# Shaping a minibinder against toxin YoeB

A protein surface that mixes hydrocarbon with charge poses an awkward chemical problem. A partner gains by covering the nonpolar groups, but it pays for every polar group that it strips of water without offering a hydrogen bond or an opposite charge. The site considered here, on toxin YoeB from Bacteroidota, was such a surface: largely helical, with aliphatic and aromatic side chains set among acidic and basic ones.

Target sequence: MAKTIRWTTRSILDRTDIYKYWLNRNRSNAYSEKLEELFEKSAELISNYPHIGLQTNYRNVFSKVVKDYKIFYRVSSIEIQILRVWDTRQRPESMKLSR

Starting design, a helical minibinder of 94 residues: NLFDEVDKIIENIYSRIKSKKTKKEKKEAKKELKKEVKEKAVEGLPLSPEAKEEMKKILILFILTAVGQSEKDRELFFKLAKYALREVVREDLQ

In silico complex, binder last:
């Protein structure tokens, strides 16, 4: 049974920043829209297959690659919490997981 | 309820952004709305000071990103900001 997806505030801000970045860089929303569709589809996939991602060093926290990004998420008994949408080219030590 | 109150705040801001047609009107709306958010929009809400500050940041980001954008892009930024605001409330109520 699919678990409910909940995006943290930080992960929503990540999506907003990514959308804005590509919109400004490309002067077109085409790639930004494609990424948004991929993020939503990835969340849907994670909802159905919570352990599809790779285990991280944090208990019950997994990551799944989507284009140049990783979706970090936590699996609990009641929901899946999307913690971050992280640019894979950034240094991992600069990332902070939501709570 | 508190979620409805927060929805009304961003819905009001969104409608005021949508109503502006000229470049001058958009510039003035951006300035006016940012001031309103900083000074009063969330101050009456029964939320922690930390939550109120986070909400102000989200609302200001929405104003800055949505003014001057296409209808489709504005609608996405509105949807994302509304979700983020509701999550701030949910986290503060824990």
């Amino acid at each position: 049974m699919a678990k409910t997806i909940r995006w943290t505030t930080r992960s929503i801000l990540d999506r907003t920043d990514i959308y804005k970045y590509w919109l400004n860089r490309n002067r077109s929303n085409a790639y930004s829209e494609k990424l948004e569709e991929l993020f939503e589809k990835s969340a849907e996939l994670i909802s159905n297959y919570p352990h599809i991602g790779l285990q991280t060093n944090y208990r019950n926290v997994f990551s799944k690659v989507v284009k140049d990004y990783k979706i970090f998420y936590r699996v609990s008994s009641i929901e899946i919490q999307i913690l971050r949408v992280w640019d894979t080219r950034q240094r991992p030590e600069s990332m902070k997981l939501s709570r | 309820n508190l979620f409805d109150e927060v929805d009304k705040i961003i819905e009001n801001i969104y409608s005021r952004i949508k109503s502006k047609k000229t470049k001058k009107e958009k510039k003035e709306a951006k300035k006016e709305l940012k001031k309103e958010v900083k000074e009063k929009a969330v101050e009456g809400l029964p939320l922690s000071p930390e939550a109120k500050e986070e909400m102000k940041k989200i609302l200001i980001l929405f104003i800055l990103t949505a003014v001057g954008q296409s209808e489709k892009d504005r609608e996405l930024f509105f949807k994302l900001a509304k979700y983020a605001l509701r999550e701030v409330v949910r986290e503060d109520l824990q």

All structures and binding outcomes described here were computed rather than measured. Each variant was built on, and compared with, the best design up to that point, called the template.

## Y83M

With Y83M, the binder was predicted to be tighter than the starting template. Tyr83, on binder helix 4, had rested against the target's Trp7 and Ile12 and hydrogen-bonded to the backbone of Trp7. Methionine kept only the Ile12 contact. Elsewhere, binder Phe77 reached target Leu23, while the backbone of binder Ala84 lost its hydrogen bond to target Thr9.

These contacts did not readily explain the gain, although a slimmer, flexible side chain may have let the helix settle differently. Y83M was carried forward as the template.

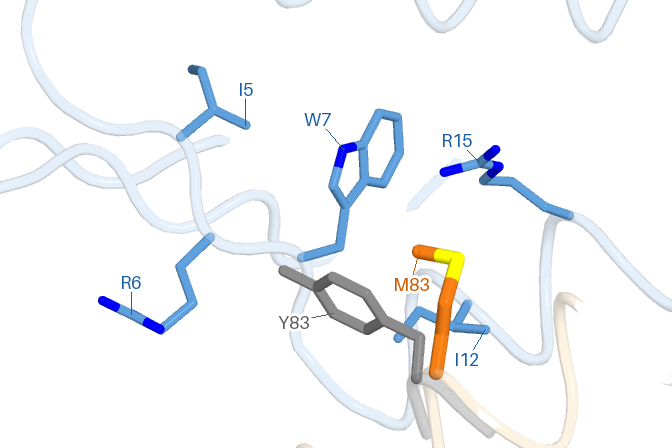
Y83M beside target Trp7 and Ile12, with the old side chain in gray, the new one in orange and the target's residues in blue. Only one of the repeated predictions is pictured each time, with dashes for its possible hydrogen bonds; the text follows the consensus of the predictions, so the two can differ.

## D73S + F77S

Versus the template, D73S + F77S was predicted to bind far worse. On binder helix 4, Asp73 had hydrogen-bonded to target Tyr19 and Asn29, while Phe77 had lain across target Thr16, Tyr19, Lys20 and Leu23. The variant could not be placed reliably on the target. Serine probably offered too little reach and nonpolar surface, but the effects of the two mutations could not be separated.

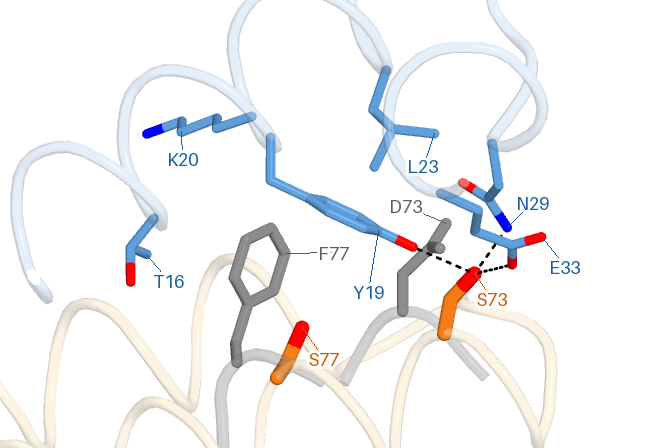
D73S + F77S, shown with target Thr16, Tyr19, Lys20, Leu23 and Asn29.

## F77R

The F77R variant was dropped, as its predicted binding was much weaker. A flexible cation replaced the ring that had covered the target helix from Thr16 to Leu23, and no dependable bound structure emerged. Arginine is costly to remove from water, and here it would probably also have been repelled by target Lys20.

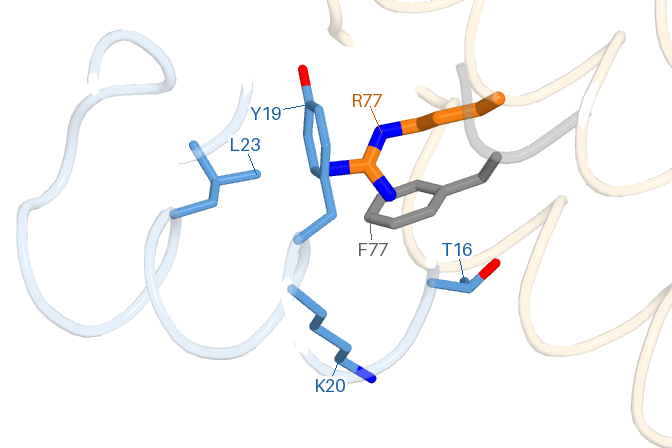
F77R and the target residues Thr16, Tyr19, Lys20 and Leu23.

## L76H + L80G

With L76H + L80G in place, the binder fell far short of the template in predicted binding. Both leucines sat on helix 4, where Leu76 had touched target Tyr19 and Leu80 had nestled against target Ile12, Arg15 and Thr16. The new contacts were uncertain. Glycine removes the side chain and tends to destabilize a helix, so it was a plausible cause, though the polar histidine may have contributed.

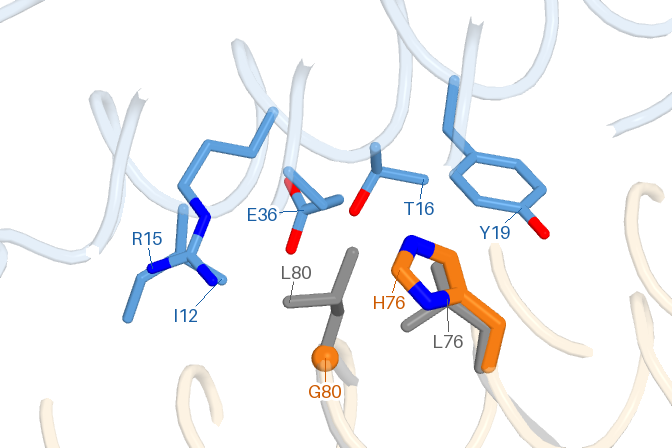
L76H + L80G laid onto the template's pose, with target Ile12, Arg15, Thr16, Tyr19 and Glu36.

## I58Y

The I58Y binder was expected to be far looser than the template. Ile58, on binder helix 3, had only grazed target Thr9 and Leu13, yet the tyrosine variant had no well-defined position on the target. Such light contacts did not account for so large a loss. The ring may have crowded the interface or disturbed the packing of the binder's own helices.

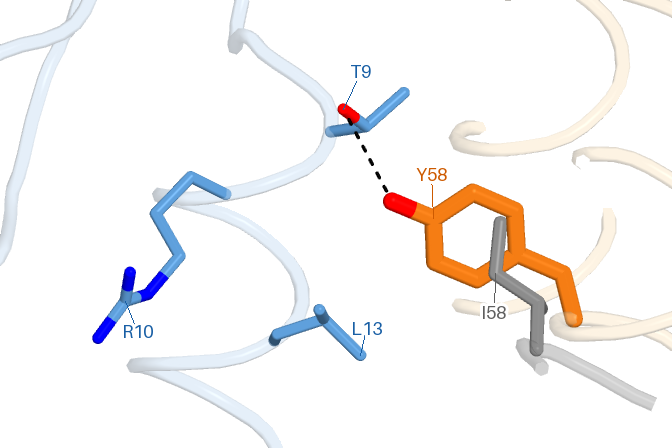
I58Y alongside target Thr9, Arg10 and Leu13.

## L80T

Compared with the template, L80T was predicted to bind far worse. Binder Leu80 had reached target Ile12, Arg15 and Thr16, whereas no contacts could be trusted for threonine. This shorter, polar residue branches close to the backbone, so it probably filled the space poorly and suited the helix less well. Here a mutation at position 80 was enough on its own to cause a large loss.

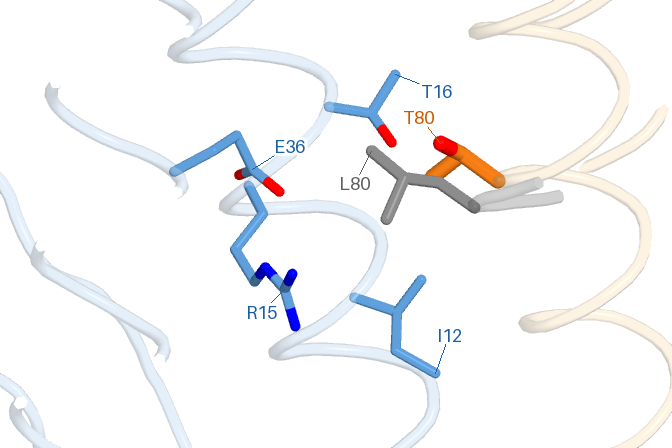
L80T, shown with target Ile12, Arg15, Thr16 and Glu36.

## F77L + L80Q

The F77L + L80Q variant was set aside, with far poorer computed binding and an uncertain bound arrangement. Together, binder Phe77 and Leu80 had covered the target helix from Ile12 to Leu23. Leucine at 77 stayed nonpolar but lacked the flat ring, while glutamine at 80 brought an amide to a spot that had faced target Ile12. Either mutation could have spoiled the fit.

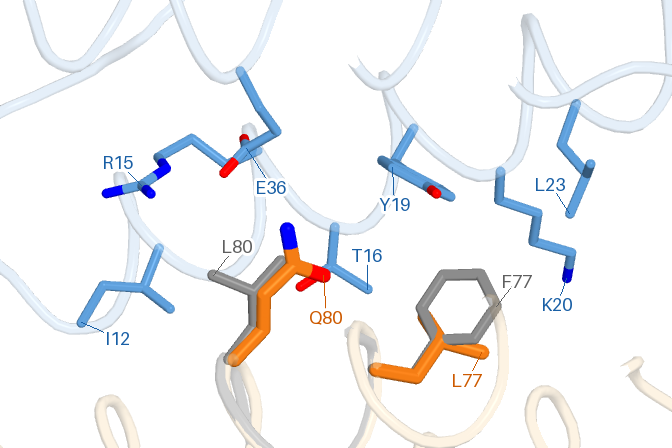
F77L + L80Q laid onto the template's pose, with target Ile12, Arg15, Thr16, Tyr19 and Leu23.

## K72E + E87Q

Carrying K72E + E87Q, the binder greatly underperformed the template in the predictions. Toward opposite ends of helix 4, Lys72 had formed a salt bridge with target Glu33, and Glu87 had leaned on target Arg6 and Thr8. The variant's contacts could not be established. K72E presumably turned attraction into repulsion and E87Q removed a negative charge beside an arginine, but neither was tested alone.

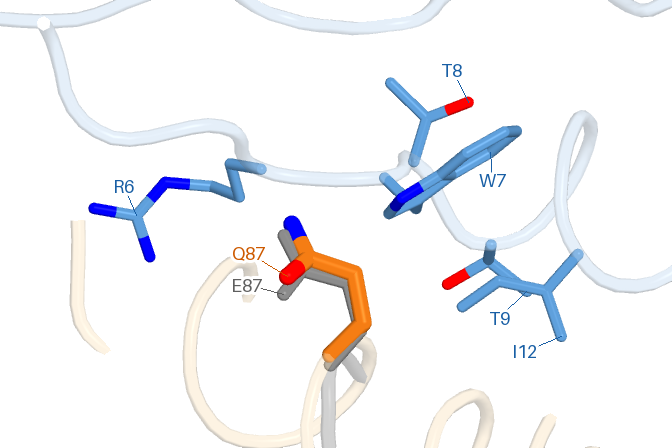
The E87Q mutation, with target Arg6, Trp7, Thr8 and Thr9.

## D73H

D73H gave a binder modelled as much looser than the template. Binder Asp73 had hydrogen-bonded to target Tyr19 and Asn29 and touched Leu23, but the histidine variant yielded no convincing complex. Since serine here had also been part of a losing variant, the position appeared to prefer a compact carboxylate to simply any polar group.

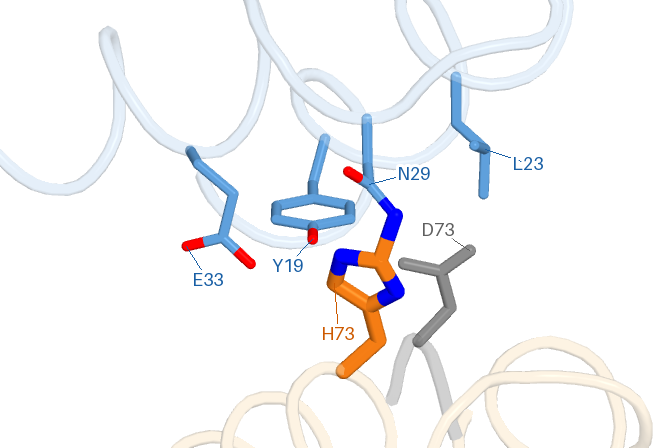
D73H with target Tyr19, Leu23, Asn29 and Glu33.

## K72N + F77T

Against the template, K72N + F77T was computed to bind far worse. It removed both the charge that had paired with target Glu33 and the ring that had met target Tyr19 and its neighbors, leaving the binder's placement in doubt. The other results at position 77 made threonine the likelier cause, although this pair could not prove it.

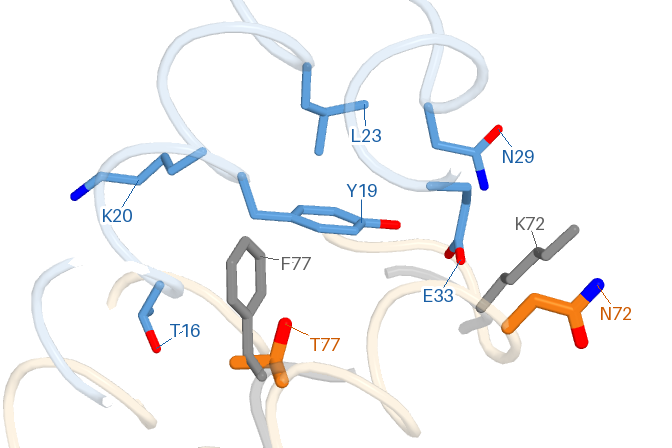
K72N + F77T, shown with target Thr16, Tyr19, Lys20, Leu23 and Glu33.

## A84V

The A84V variant was discarded, being predicted to bind the target far more weakly. The methyl group of Ala84, on binder helix 4, had sat against target Ile12. Valine gave no reliable bound model. Its extra methyl groups may have held the helices apart, because added nonpolar surface helps only where there is room for it.

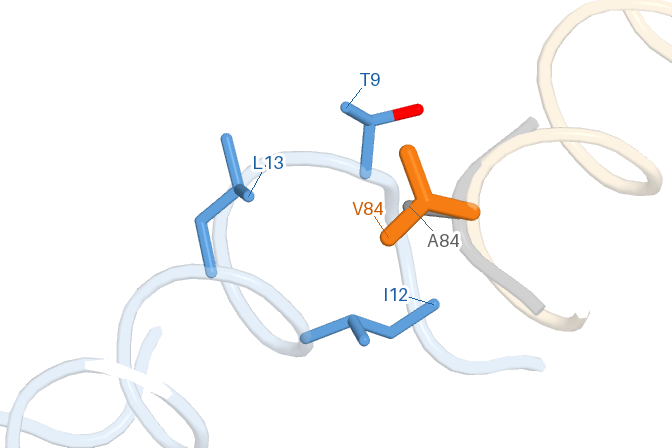
A84V beside target Thr9, Ile12 and Leu13.

## F77I

With F77I in place, the binder trailed far behind the template in predicted affinity. Whether isoleucine kept any of the ring's contacts with target Thr16, Tyr19, Lys20 and Leu23 could not be determined. Because it is also strongly nonpolar, the loss suggested that this patch needed the breadth and flat shape of phenylalanine.

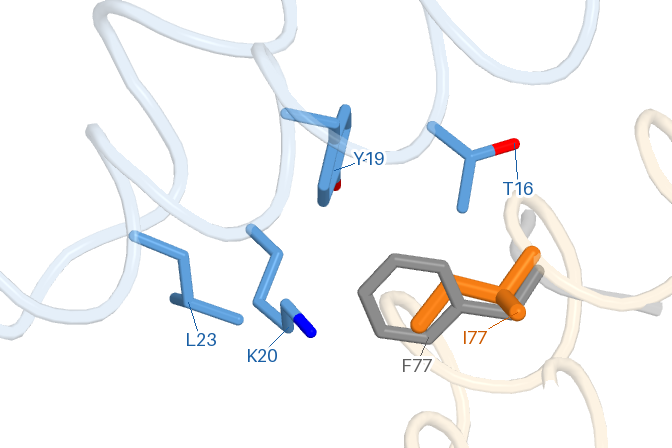
F77I with target Thr16, Tyr19, Lys20 and Leu23.

## T65V

The T65V binder was predicted to be looser than the template, though the loss was smaller than the preceding ones. Thr65, on binder helix 3, had rested against target Lys20, and valine did the same. The two are similar in shape, so the threonine hydroxyl was probably a better neighbor for the charged lysine than a methyl group.

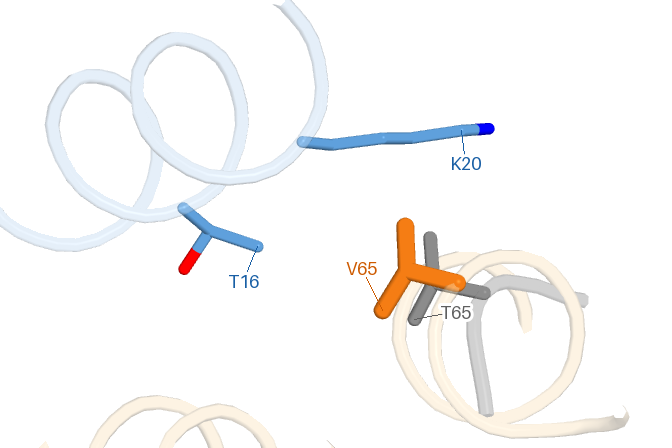
T65V alongside target Thr16 and Lys20.

## A84F

Relative to the template, A84F was expected to bind far worse. A bulky ring replaced the methyl group that had touched target Ile12, and the binder could no longer be positioned with confidence. Together with A84V, this pointed to a tight space that admitted only a small side chain.

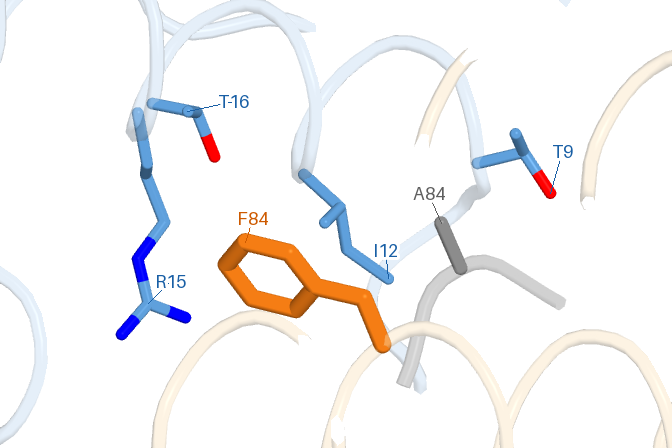
A84F, shown with target Thr9, Ile12, Arg15 and Thr16.

## E87Y

The E87Y variant was dropped for a large fall in predicted binding. Binder Glu87 had lain against target Arg6 and Thr8, and in the starting design it had formed a salt bridge with Arg6. Tyrosine's contacts remained unresolved. Like glutamine earlier, it removed the negative charge, which suggested that an acid suited this basic part of the target.

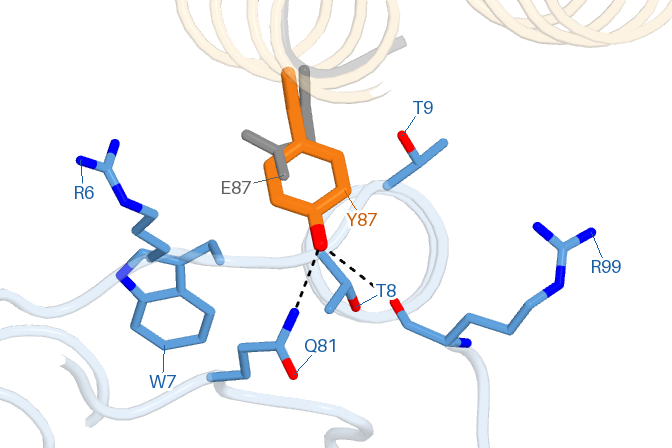
E87Y with target Arg6, Trp7, Thr8, Thr9 and Arg99.

## R90E

With R90E, the binder heavily underperformed the template in computed binding and had no clear placement on the target. Arg90, on binder helix 4, had pressed against target Arg6 despite their like charges, so simple electrostatics would have favored glutamate. The contacts left the result unexplained. Arginines can stack on each other, and another acid near binder Glu87 and Glu91 may also have strained the helix.

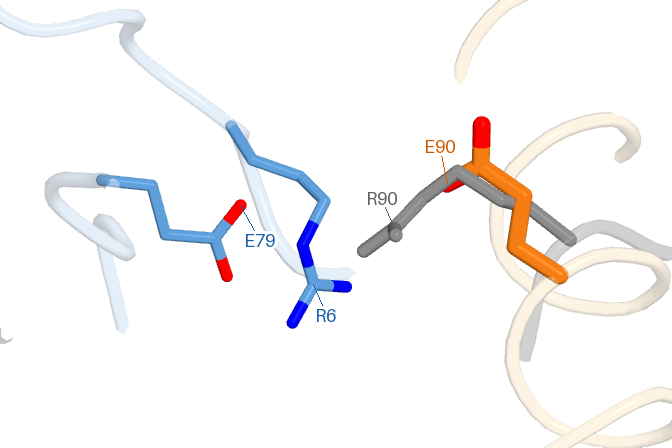
R90E, shown with target Arg6 and Glu79.

## L61D + L76S

L61D + L76S gave a binder predicted to be far tighter than the template. On binder helix 3, Leu61 had merely brushed target Leu13, whereas Asp61 formed a salt bridge with target Lys20. On helix 4, Ser76 kept the contact that leucine had made with target Tyr19 and added hydrogen bonds to Tyr19 and Glu33.

The rest of the interface shifted too. Binder Met83 and Glu87 came against target Trp7, and binder Val88 met target Thr9. Binder Lys72 lost its salt bridge to target Glu33, and binder Asp73 lost its hydrogen bond and packing with target Tyr19. Supplying polar partners for the target's polar groups seemed to outweigh those losses, though neither mutation could be credited alone. Both were carried forward.

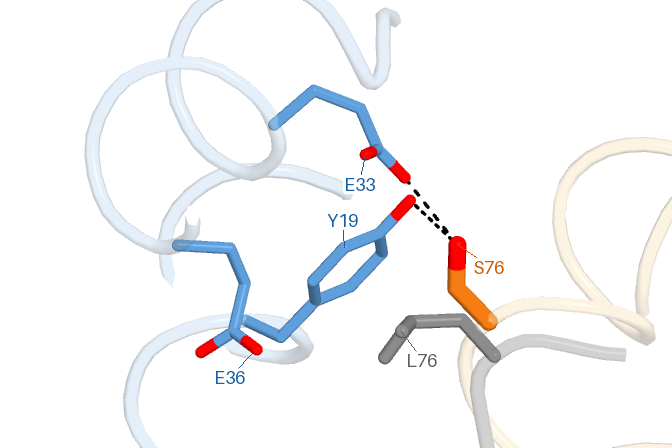
The L76S mutation, with target Tyr19, Glu33 and Glu36.

## Y83M + L61D + L76S

The best design overall combined Y83M, L61D and L76S. It was predicted to bind far better than the starting design, and its interface was modelled with confidence.

Final sequence: NLFDEVDKIIENIYSRIKSKKTKKEKKEAKKELKKEVKEKAVEGLPLSPEAKEEMKKILIDFILTAVGQSEKDRESFFKLAKMALREVVREDLQ

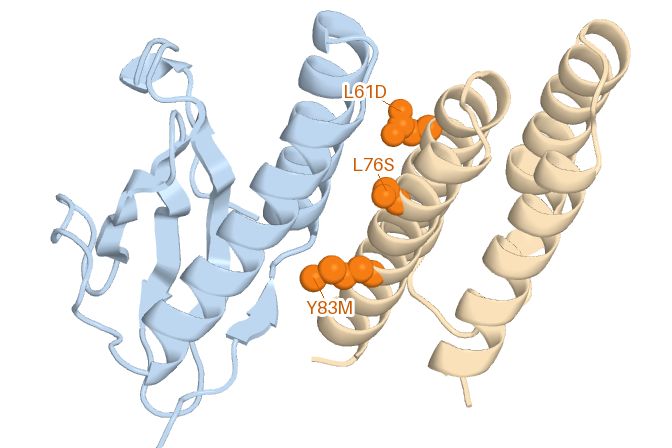
The whole final complex, with the target in pale blue, the binder in pale orange and the side chains that differ from the start as orange spheres.

## What this site asked of a binder

The predictions favored a closely fitted nonpolar stripe along binder helix 4. It consisted of an aromatic Phe77 across target Thr16, Tyr19, Lys20 and Leu23, a full-sized aliphatic Leu80 against target Arg15 and Thr16, and a small Ala84 at target Ile12. At binder position 83, beside target Trp7 and Ile12, methionine was preferred to tyrosine.

Around that stripe, they favored polar side chains with matching partners. Binder Asp61 and Thr65 engaged target Lys20 through a salt bridge and a hydrogen bond, binder Asp73 bonded to target Asn29, and binder Ser76 bonded to target Tyr19 and Glu33, with Asp61 and Ser76 supported only as a pair. Binder Glu87 and the untested Glu91 paired with target Arg6 and Arg99, respectively.

The changes to avoid, according to the predictions, were added bulk at binder positions 58 and 84, loss of the ring at 77, a smaller or polar residue at 80, loss of the hydroxyl at 65, and replacement of the acids at 73 and 87. Reversing the charge of binder Arg90 was also disfavored, even though it faced another arginine.